The target is a CBS domain-containing protein from Chloroflexota.

Target sequence: MLVKDRMTPNPVTITTDTSLKEALELVRSKSFRHLPVLDEDGKLAGIVTEKSLVYASPTSATSLSVFEVDYILSRTKIGQVIQGEIITVGPDLPIEEAARVMVDHRIGCLPVVEGDELVGIISDTDIFRVLVEGLGGGHPSLRITVVIPEEVGSLARVTRCIADQGANIHSMGMFWGERPQDRVVAFRLEGVERETVMQALEADGFQVTGVWEPDDR

Starting nanobody, numbered sequentially along the chain: QVQLVESGGGVVQAGGSLRLSCAASGSISNVEKMAWYRQAPGNVRRLVAAISTNGDRTNYEDSVRGRFTISRDNAENTVSLQMNSLKPEDTAIYYCNVNYRKSGSSYYIISWGQGTQVTVSS

In silico complex, binder last:
Amino acid sequence: MLVKDRMTPNPVTITTDTSLKEALELVRSKSFRHLPVLDEDGKLAGIVTEKSLVYASPTSATSLSVFEVDYILSRTKIGQVIQGEIITVGPDLPIEEAARVMVDHRIGCLPVVEGDELVGIISDTDIFRVLVEGLGGGHPSLRITVVIPEEVGSLARVTRCIADQGANIHSMGMFWGERPQDRVVAFRLEGVERETVMQALEADGFQVTGVWEPDDR
Amino acid sequence: QVQLVESGGGVVQAGGSLRLSCAASGSISNVEKMAWYRQAPGNVRRLVAAISTNGDRTNYEDSVRGRFTISRDNAENTVSLQMNSLKPEDTAIYYCNVNYRKSGSSYYIISWGQGTQVTVSS
């Protein structure tokens, strides 16, 4: 799963000549949270959010009339107010690395740039969709959480145990356990009763720490 | 952290020359496009000149073509702008712009210098 597989290609953009008023209308009316800003050569020059646009606007902290506010918003160009660094990623970056960049920098989206061309935008919502897909969110299946040793062959043993019960693994995720010698694996399973797979896992020495099924069980 | 340090601005008479320089310092593994932009009072920041990663392609705003020369030194991560035959309309704050990869990172940063003032007197 790469950034290019999940990004919005050819995103809606504005230019450095776009007015503050126009940009605000776009973010509010179209539910865009981030708008890339292009220069006259079509190259990425900035990114704006509703928050950054409001900060650049005459706000309730002024004594300006409605007409004066509208005039300033219409006359102020995005190119006059953009500043700061833009963190970008390439289209071939793995999706989890893009997610880490978002977490580390406390940002909700990344422009996707190949060479000097803006080719897409990827958001935290796109990352959440990958999480939902990869872990089976919304799928009507048995969810079971298993602690396994952090050693070679542990995953093979736990998955063999599950397979021997006739269960199909719909989806799974592997995480750090509380102790450094442990890993936590979340499975979504089909074709097995919870008691059957729990008993088999425990008999093989694996600790089951959670079991869940949808409301329709 | 990576820093962009611009230098070479100042006041010069029409017809004169200035050389702007911008050095990128810090833990950088790759620098792609480097460019100079300028912003006159009351206007937007506009491209003046850009130079490709390996220096084999350059792009200039029409009003500066033939008068300005962009160059880069990849060993020093430095971009320069030689400005000849300066005119009063060249008066602006000049900003360097680089797209770089920080060493050990999985992402790129498009960064701006703080700006250096160029004033051309008639």

All structures here are computed, and every statement about binding rests on a prediction rather than a measurement.

## Mutant 1

The Y100D/Y108F/S111I variant is predicted to have much lower affinity than the starting design, which serves as the first baseline. In the baseline's CDR3, Y100 grazes target E85, S111 hydrogen-bonds to it, and Y108 pairs its backbone with target T88. The mutant cannot be placed reliably. Aspartate could repel E85 and isoleucine has no hydroxyl to offer it, but the three effects cannot be separated.

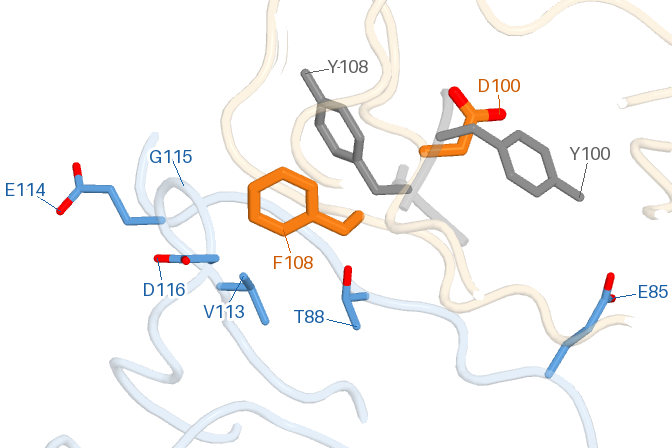
Y108F and Y100D overlaid on the baseline pose near target E85 and T88, with old side chains gray, new ones orange and target residues blue. These views use one predicted model apiece and draw its polar contacts as dashes; the description keeps to bonds found in a majority of the models.

## Mutant 2

S111N alone greatly weakens predicted binding. The baseline serine lies against target E85 and hydrogen-bonds to it, whereas the mutant has no dependable pose. Asparagine can also donate hydrogen bonds, so its greater length or different geometry may be the difficulty in this background.

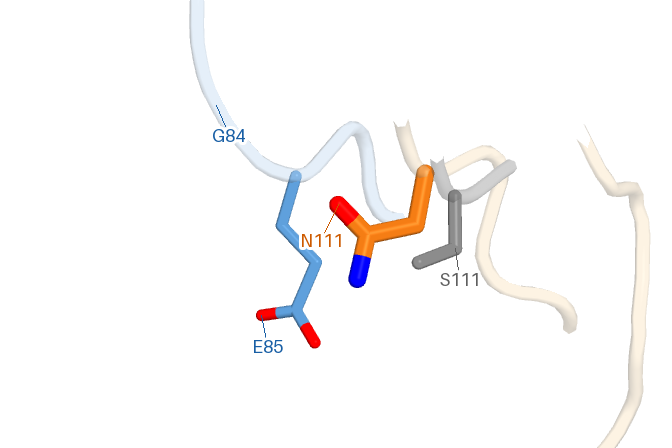
S111N beside target G84 and E85.

## Mutant 3

For E32H/Y100H/Y107I, predicted binding is much lower. Binder E32, in CDR1, and Y100 only brush target G115 and E85, respectively. Y107, in CDR3, rests against target I87, V101 and H105 and hydrogen-bonds to the histidine. The mutant's placement is uncertain. Losing the tyrosine's ring and hydroxyl is the likeliest cause, although it is not isolated here.

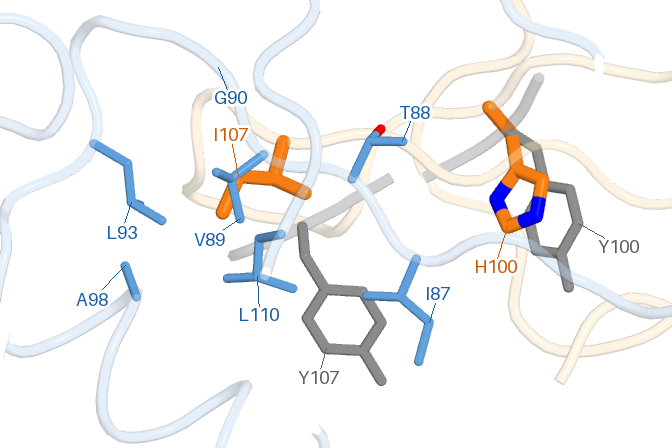
Y107I and Y100H overlaid on the baseline pose, with target I87, T88 and V89.

## Mutant 4

The E32D/K33L/S106P combination is predicted to reduce affinity. In the baseline, CDR1 residue K33 lies against target D116, while E32 skims target G115 and CDR3 residue S106 skims target L93, E97, R100 and V101. Leucine removes a positive charge beside an aspartate and proline restricts the backbone, but with no reliable pose the cause remains open.

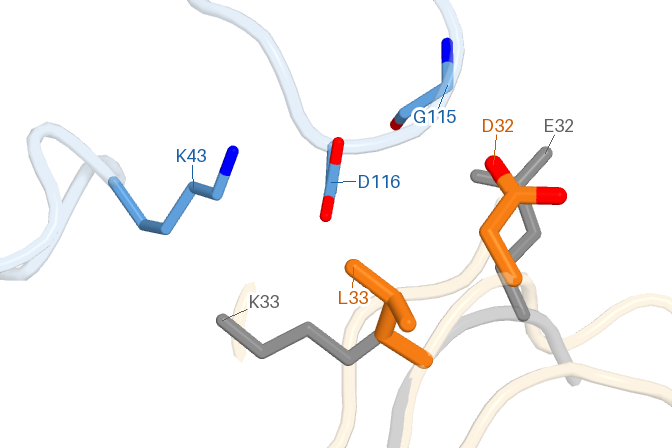
K33L and E32D overlaid on the baseline pose near target K43, G115 and D116.

## Mutant 5

Y100Q/Y107F/Y108A weakens binding in the prediction. All three CDR3 tyrosines are replaced, and the model no longer settles on a pose. Phenylalanine cannot reproduce the Y107 hydrogen bond to target H105, which may contribute. The effects on the light contact between position 100 and target E85, and on the backbone pairing of 108 with target T88, are unknown.

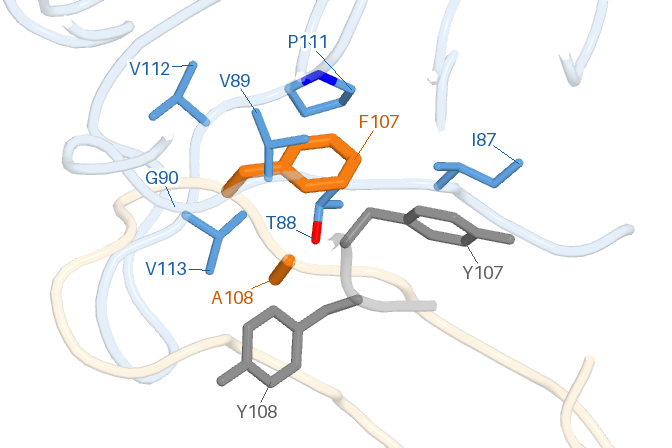
Y107F and Y108A overlaid on the baseline pose near target I87, T88 and V89.

## Mutant 6

For K33G, predicted binding is higher, and this mutant becomes the baseline. Glycine gives up the lysine's contact with target D116 and makes no consistent contact of its own. In the framework, binder L47 gains a backbone hydrogen bond to target E40, while binder R46 loses its salt bridge to that residue. The lysine is evidently dispensable. Removing it may let the nanobody sit differently, though these exchanges do not clearly explain the gain.

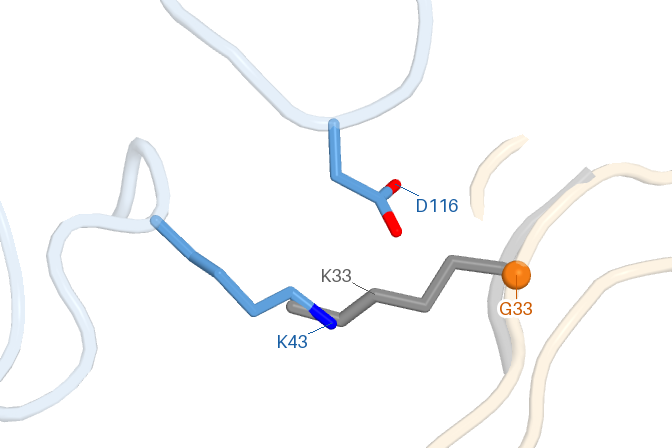
K33G near target K43 and D116.

## Mutant 7

The S106P/Y108F/I110V variant has lower computed affinity than the K33G baseline. P106 touches the target only lightly, as serine does, and F108 preserves the backbone bond to target T88. V110 keeps its backbone bond and contact with target I86 but no longer reaches target L44. The shorter side chain may leave this hydrophobic patch underfilled, a plausible but unisolated cause. A new hydrogen bond from binder Y100 to target E85 does not make up the difference.

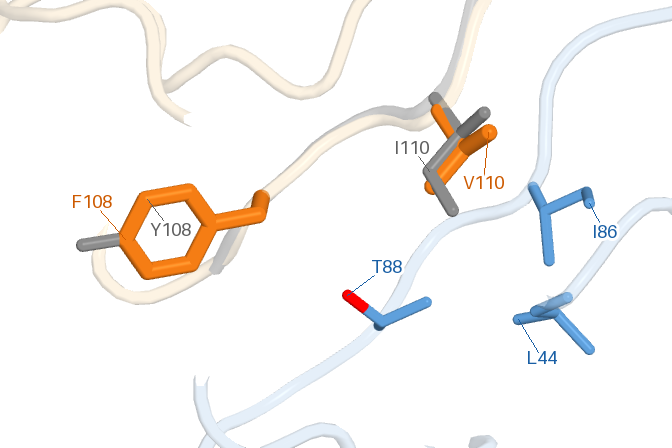
I110V and Y108F with target L44, I86 and T88.

## Mutant 8

Y108I sharply weakens predicted binding and leaves the pose unresolved. The baseline tyrosine bonds to target T88 through its backbone, which isoleucine could in principle also do, so the contacts do not explain the loss. The side chain may influence how CDR3 folds.

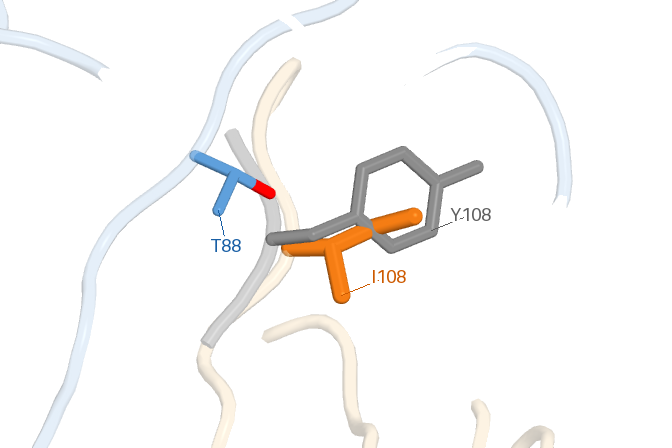
Y108I beside target T88.

## Mutant 9

For N99D/S106P/Y108N, predicted binding is much higher, and all three CDR3 substitutions join K33G in the baseline. D99 drops the asparagine's faint contact with target G115, P106 grazes the same target residues as serine (V89, L93, E97 and V101), and N108 retains the backbone bond to target T88. The new contacts lie in the framework, where binder R46 regains its salt bridge to target E40 and binder L47 settles against target D39.

The substitutions may shape the loop in a way that seats the whole nanobody better. None can be credited individually, and S106P also appears in mutants 4 and 7, which both fare worse than their baselines.

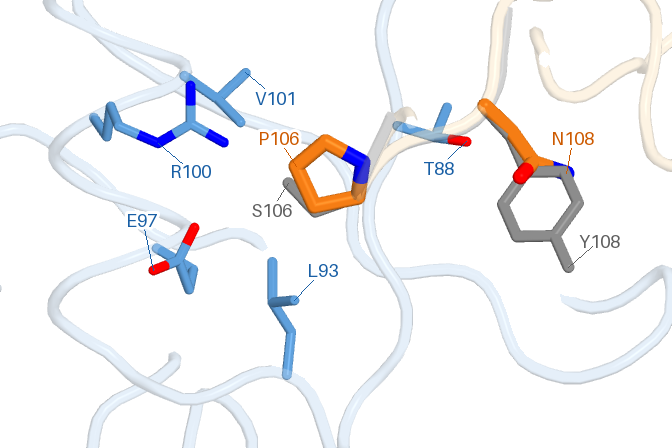
S106P and Y108N with target T88, L93, E97, R100 and V101.

## Mutant 10

I109V is predicted to be roughly neutral for affinity, and the baseline keeps isoleucine. Both side chains lie against target E85, although binder L47 loses its contact with target D39 in the mutant. The extra carbon of isoleucine appears to add little at this CDR3 position.

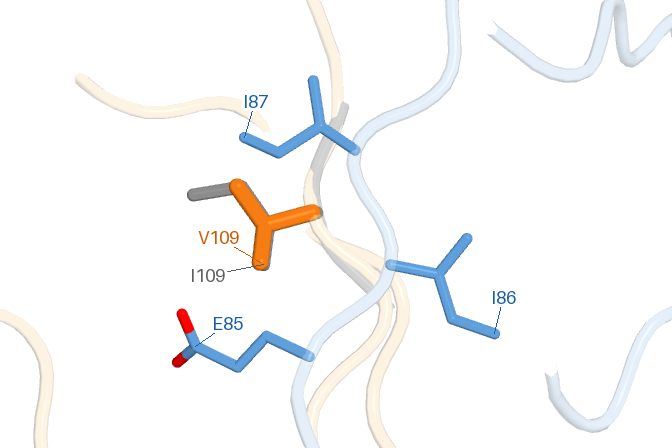
I109V beside target E85, I86 and I87.

## Mutant 11

P106V/Y107F/I110L greatly weakens modelled binding. V106 makes firmer contact with target L93. F107 still covers target I87, V101 and H105 but loses the hydrogen bond to H105. L110 keeps target L44 and I86, including the backbone bond, but loses target T88. The framework also gives up the R46 salt bridge to target E40 and the L47 contact with target D39. Even these conservative changes at 107 and 110 shed interactions, though their shares of the loss are unknown.

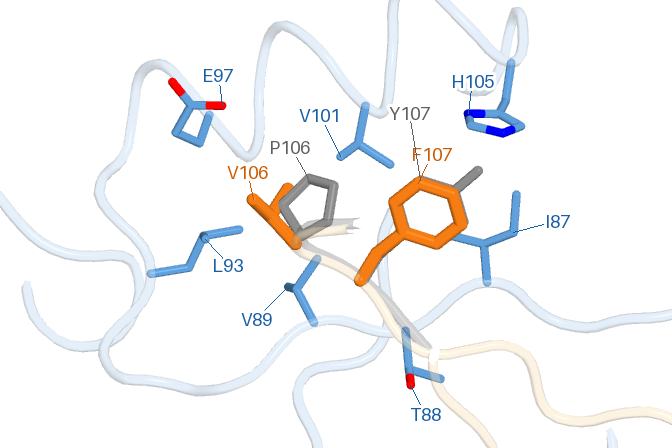
Y107F and P106V with target I87, L93, V101 and H105.

## Mutant 12

For S29Y/R57A/N108I, predicted binding is far lower, and no trustworthy pose emerges. Binder S29, in CDR1, has no persistent target contact in the baseline. R57A removes a CDR2 salt bridge to target D116, and N108I puts isoleucine where the binder backbone pairs with target T88. Either could matter, and isoleucine at 108 is already unfavorable by itself in mutant 8.

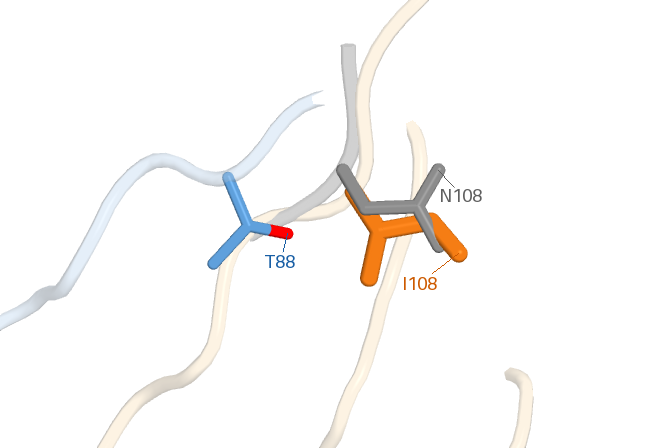
N108I beside target T88.

## Mutant 13

The single substitution Y107Q is predicted to lower affinity severely. The baseline tyrosine spans target I87, V101 and H105 and hydrogen-bonds to H105, while the glutamine mutant cannot be positioned with confidence. Glutamine can form hydrogen bonds but lacks a broad, rigid ring, suggesting that polarity alone is insufficient at this partly hydrophobic site.

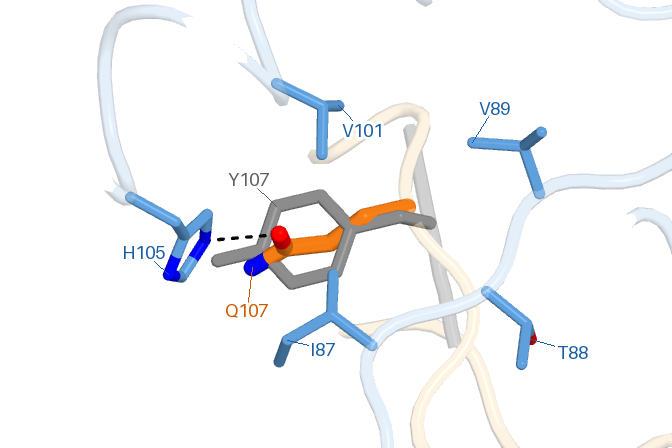
Y107Q with target I87, V101 and H105.

## Mutant 14

N30R/S105A/S111N strengthens predicted binding, and all three substitutions are carried into the baseline. Binder positions 30 (CDR1) and 105 (CDR3) have no lasting target contact before or after. N111 still lies against target E85 but lacks the serine's hydrogen bond. These contacts do not account for the improvement. Since S111N alone is strongly unfavorable in the starting design, its effect appears to depend on the rest of the sequence.

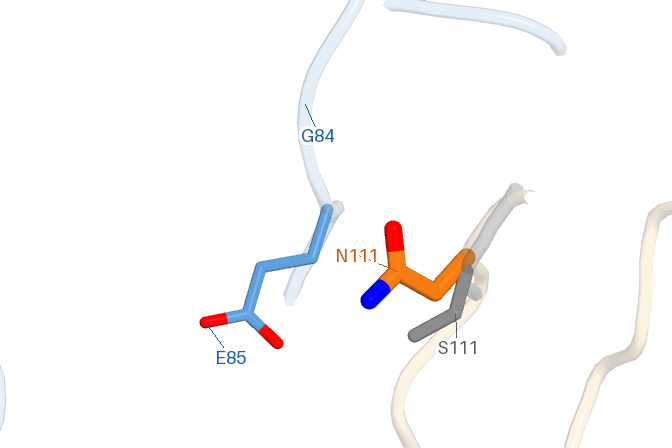
S111N with target G84 and E85.

## Mutant 15

For G33S/Y107L/N108S, computed binding is much lower, and the pose becomes unreliable. In the baseline, G33 just brushes target D116 and N108 pairs its backbone with target T88. Leucine at 107 remains hydrophobic but offers neither the tyrosine's ring nor its hydrogen bond to target H105. This fits the other losses at 107, although the two serines may contribute.

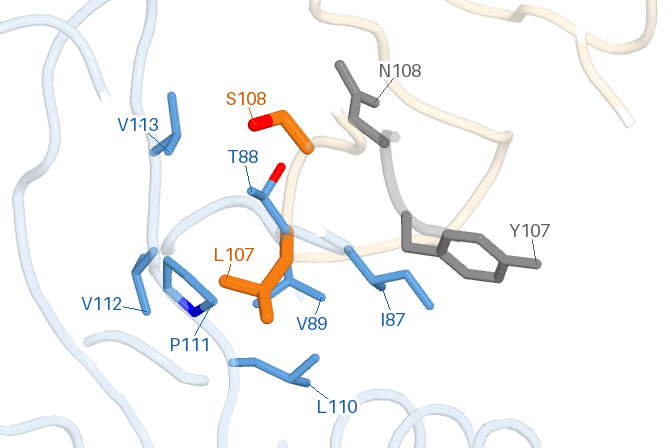
Y107L and N108S overlaid on the baseline pose near target I87, T88 and V89.

## Mutant 16

Y107F alone is predicted to cause a large drop in affinity. The ring still rests on target I87, V101 and H105, but the hydrogen bond to H105 disappears. Binder L47 gains a backbone hydrogen bond to target E40 and binder N111 gains a hydrogen bond to target E85, yet these do not compensate. Because only a hydroxyl is removed, this is the clearest evidence that its bond to H105 matters.

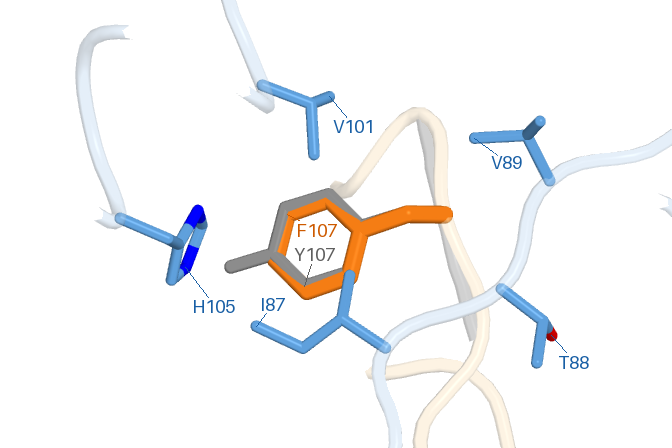
Y107F with target I87, V101 and H105.

## What the predictions favor

The best design is mutant 14, which carries N30R, K33G, N99D, S105A, S106P, Y108N and S111N. Its interface is modelled with confidence, and its predicted binding is far better than that of the starting design.

Final sequence: QVQLVESGGGVVQAGGSLRLSCAASGSISRVEGMAWYRQAPGNVRRLVAAISTNGDRTNYEDSVRGRFTISRDNAENTVSLQMNSLKPEDTAIYYCNVDYRKSGAPYNIINWGQGTQVTVSS

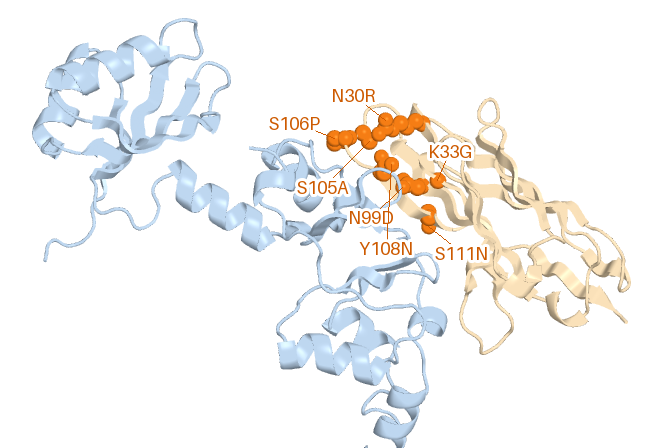
The final complex, with the target pale blue, the binder pale orange and side chains that differ from the start as orange spheres.

The predictions favor a CDR3 that runs along the target's I86–T88 strand, with backbone hydrogen bonds from binder 108 to target T88 and from binder 110 to target I86. Binder 107 needs tyrosine, whose ring covers target I87 and V101 and whose hydroxyl can reach target H105. Isoleucine is preferred at 110, against target L44 and T88, although valine and leucine are tested only in combinations. Asparagine suits 108 in the final context, and 109 accepts isoleucine or valine. Position 111, beside target E85, takes serine or asparagine depending on the background.

The rest of the interface comes largely from the framework and CDR2, at positions that are never varied. Binder Y37 and N59 hydrogen-bond to target D39 and D41, respectively, and binder R46 forms salt bridges with target D17 and E40, despite lying near the like-charged target K77. Binder V44 sits against target T16, K77 and G79, and binder L47 against target D41, while the backbones of binder G42 and R45 bond to target Q80 and G79. Glycine is favored over lysine at binder 33.

The changes to avoid are replacing Y107, even with phenylalanine, and placing isoleucine at 108. The predicted gains come from substitutions that add no direct contact of their own, so residues that may shape the loops deserve attention alongside those that touch the target.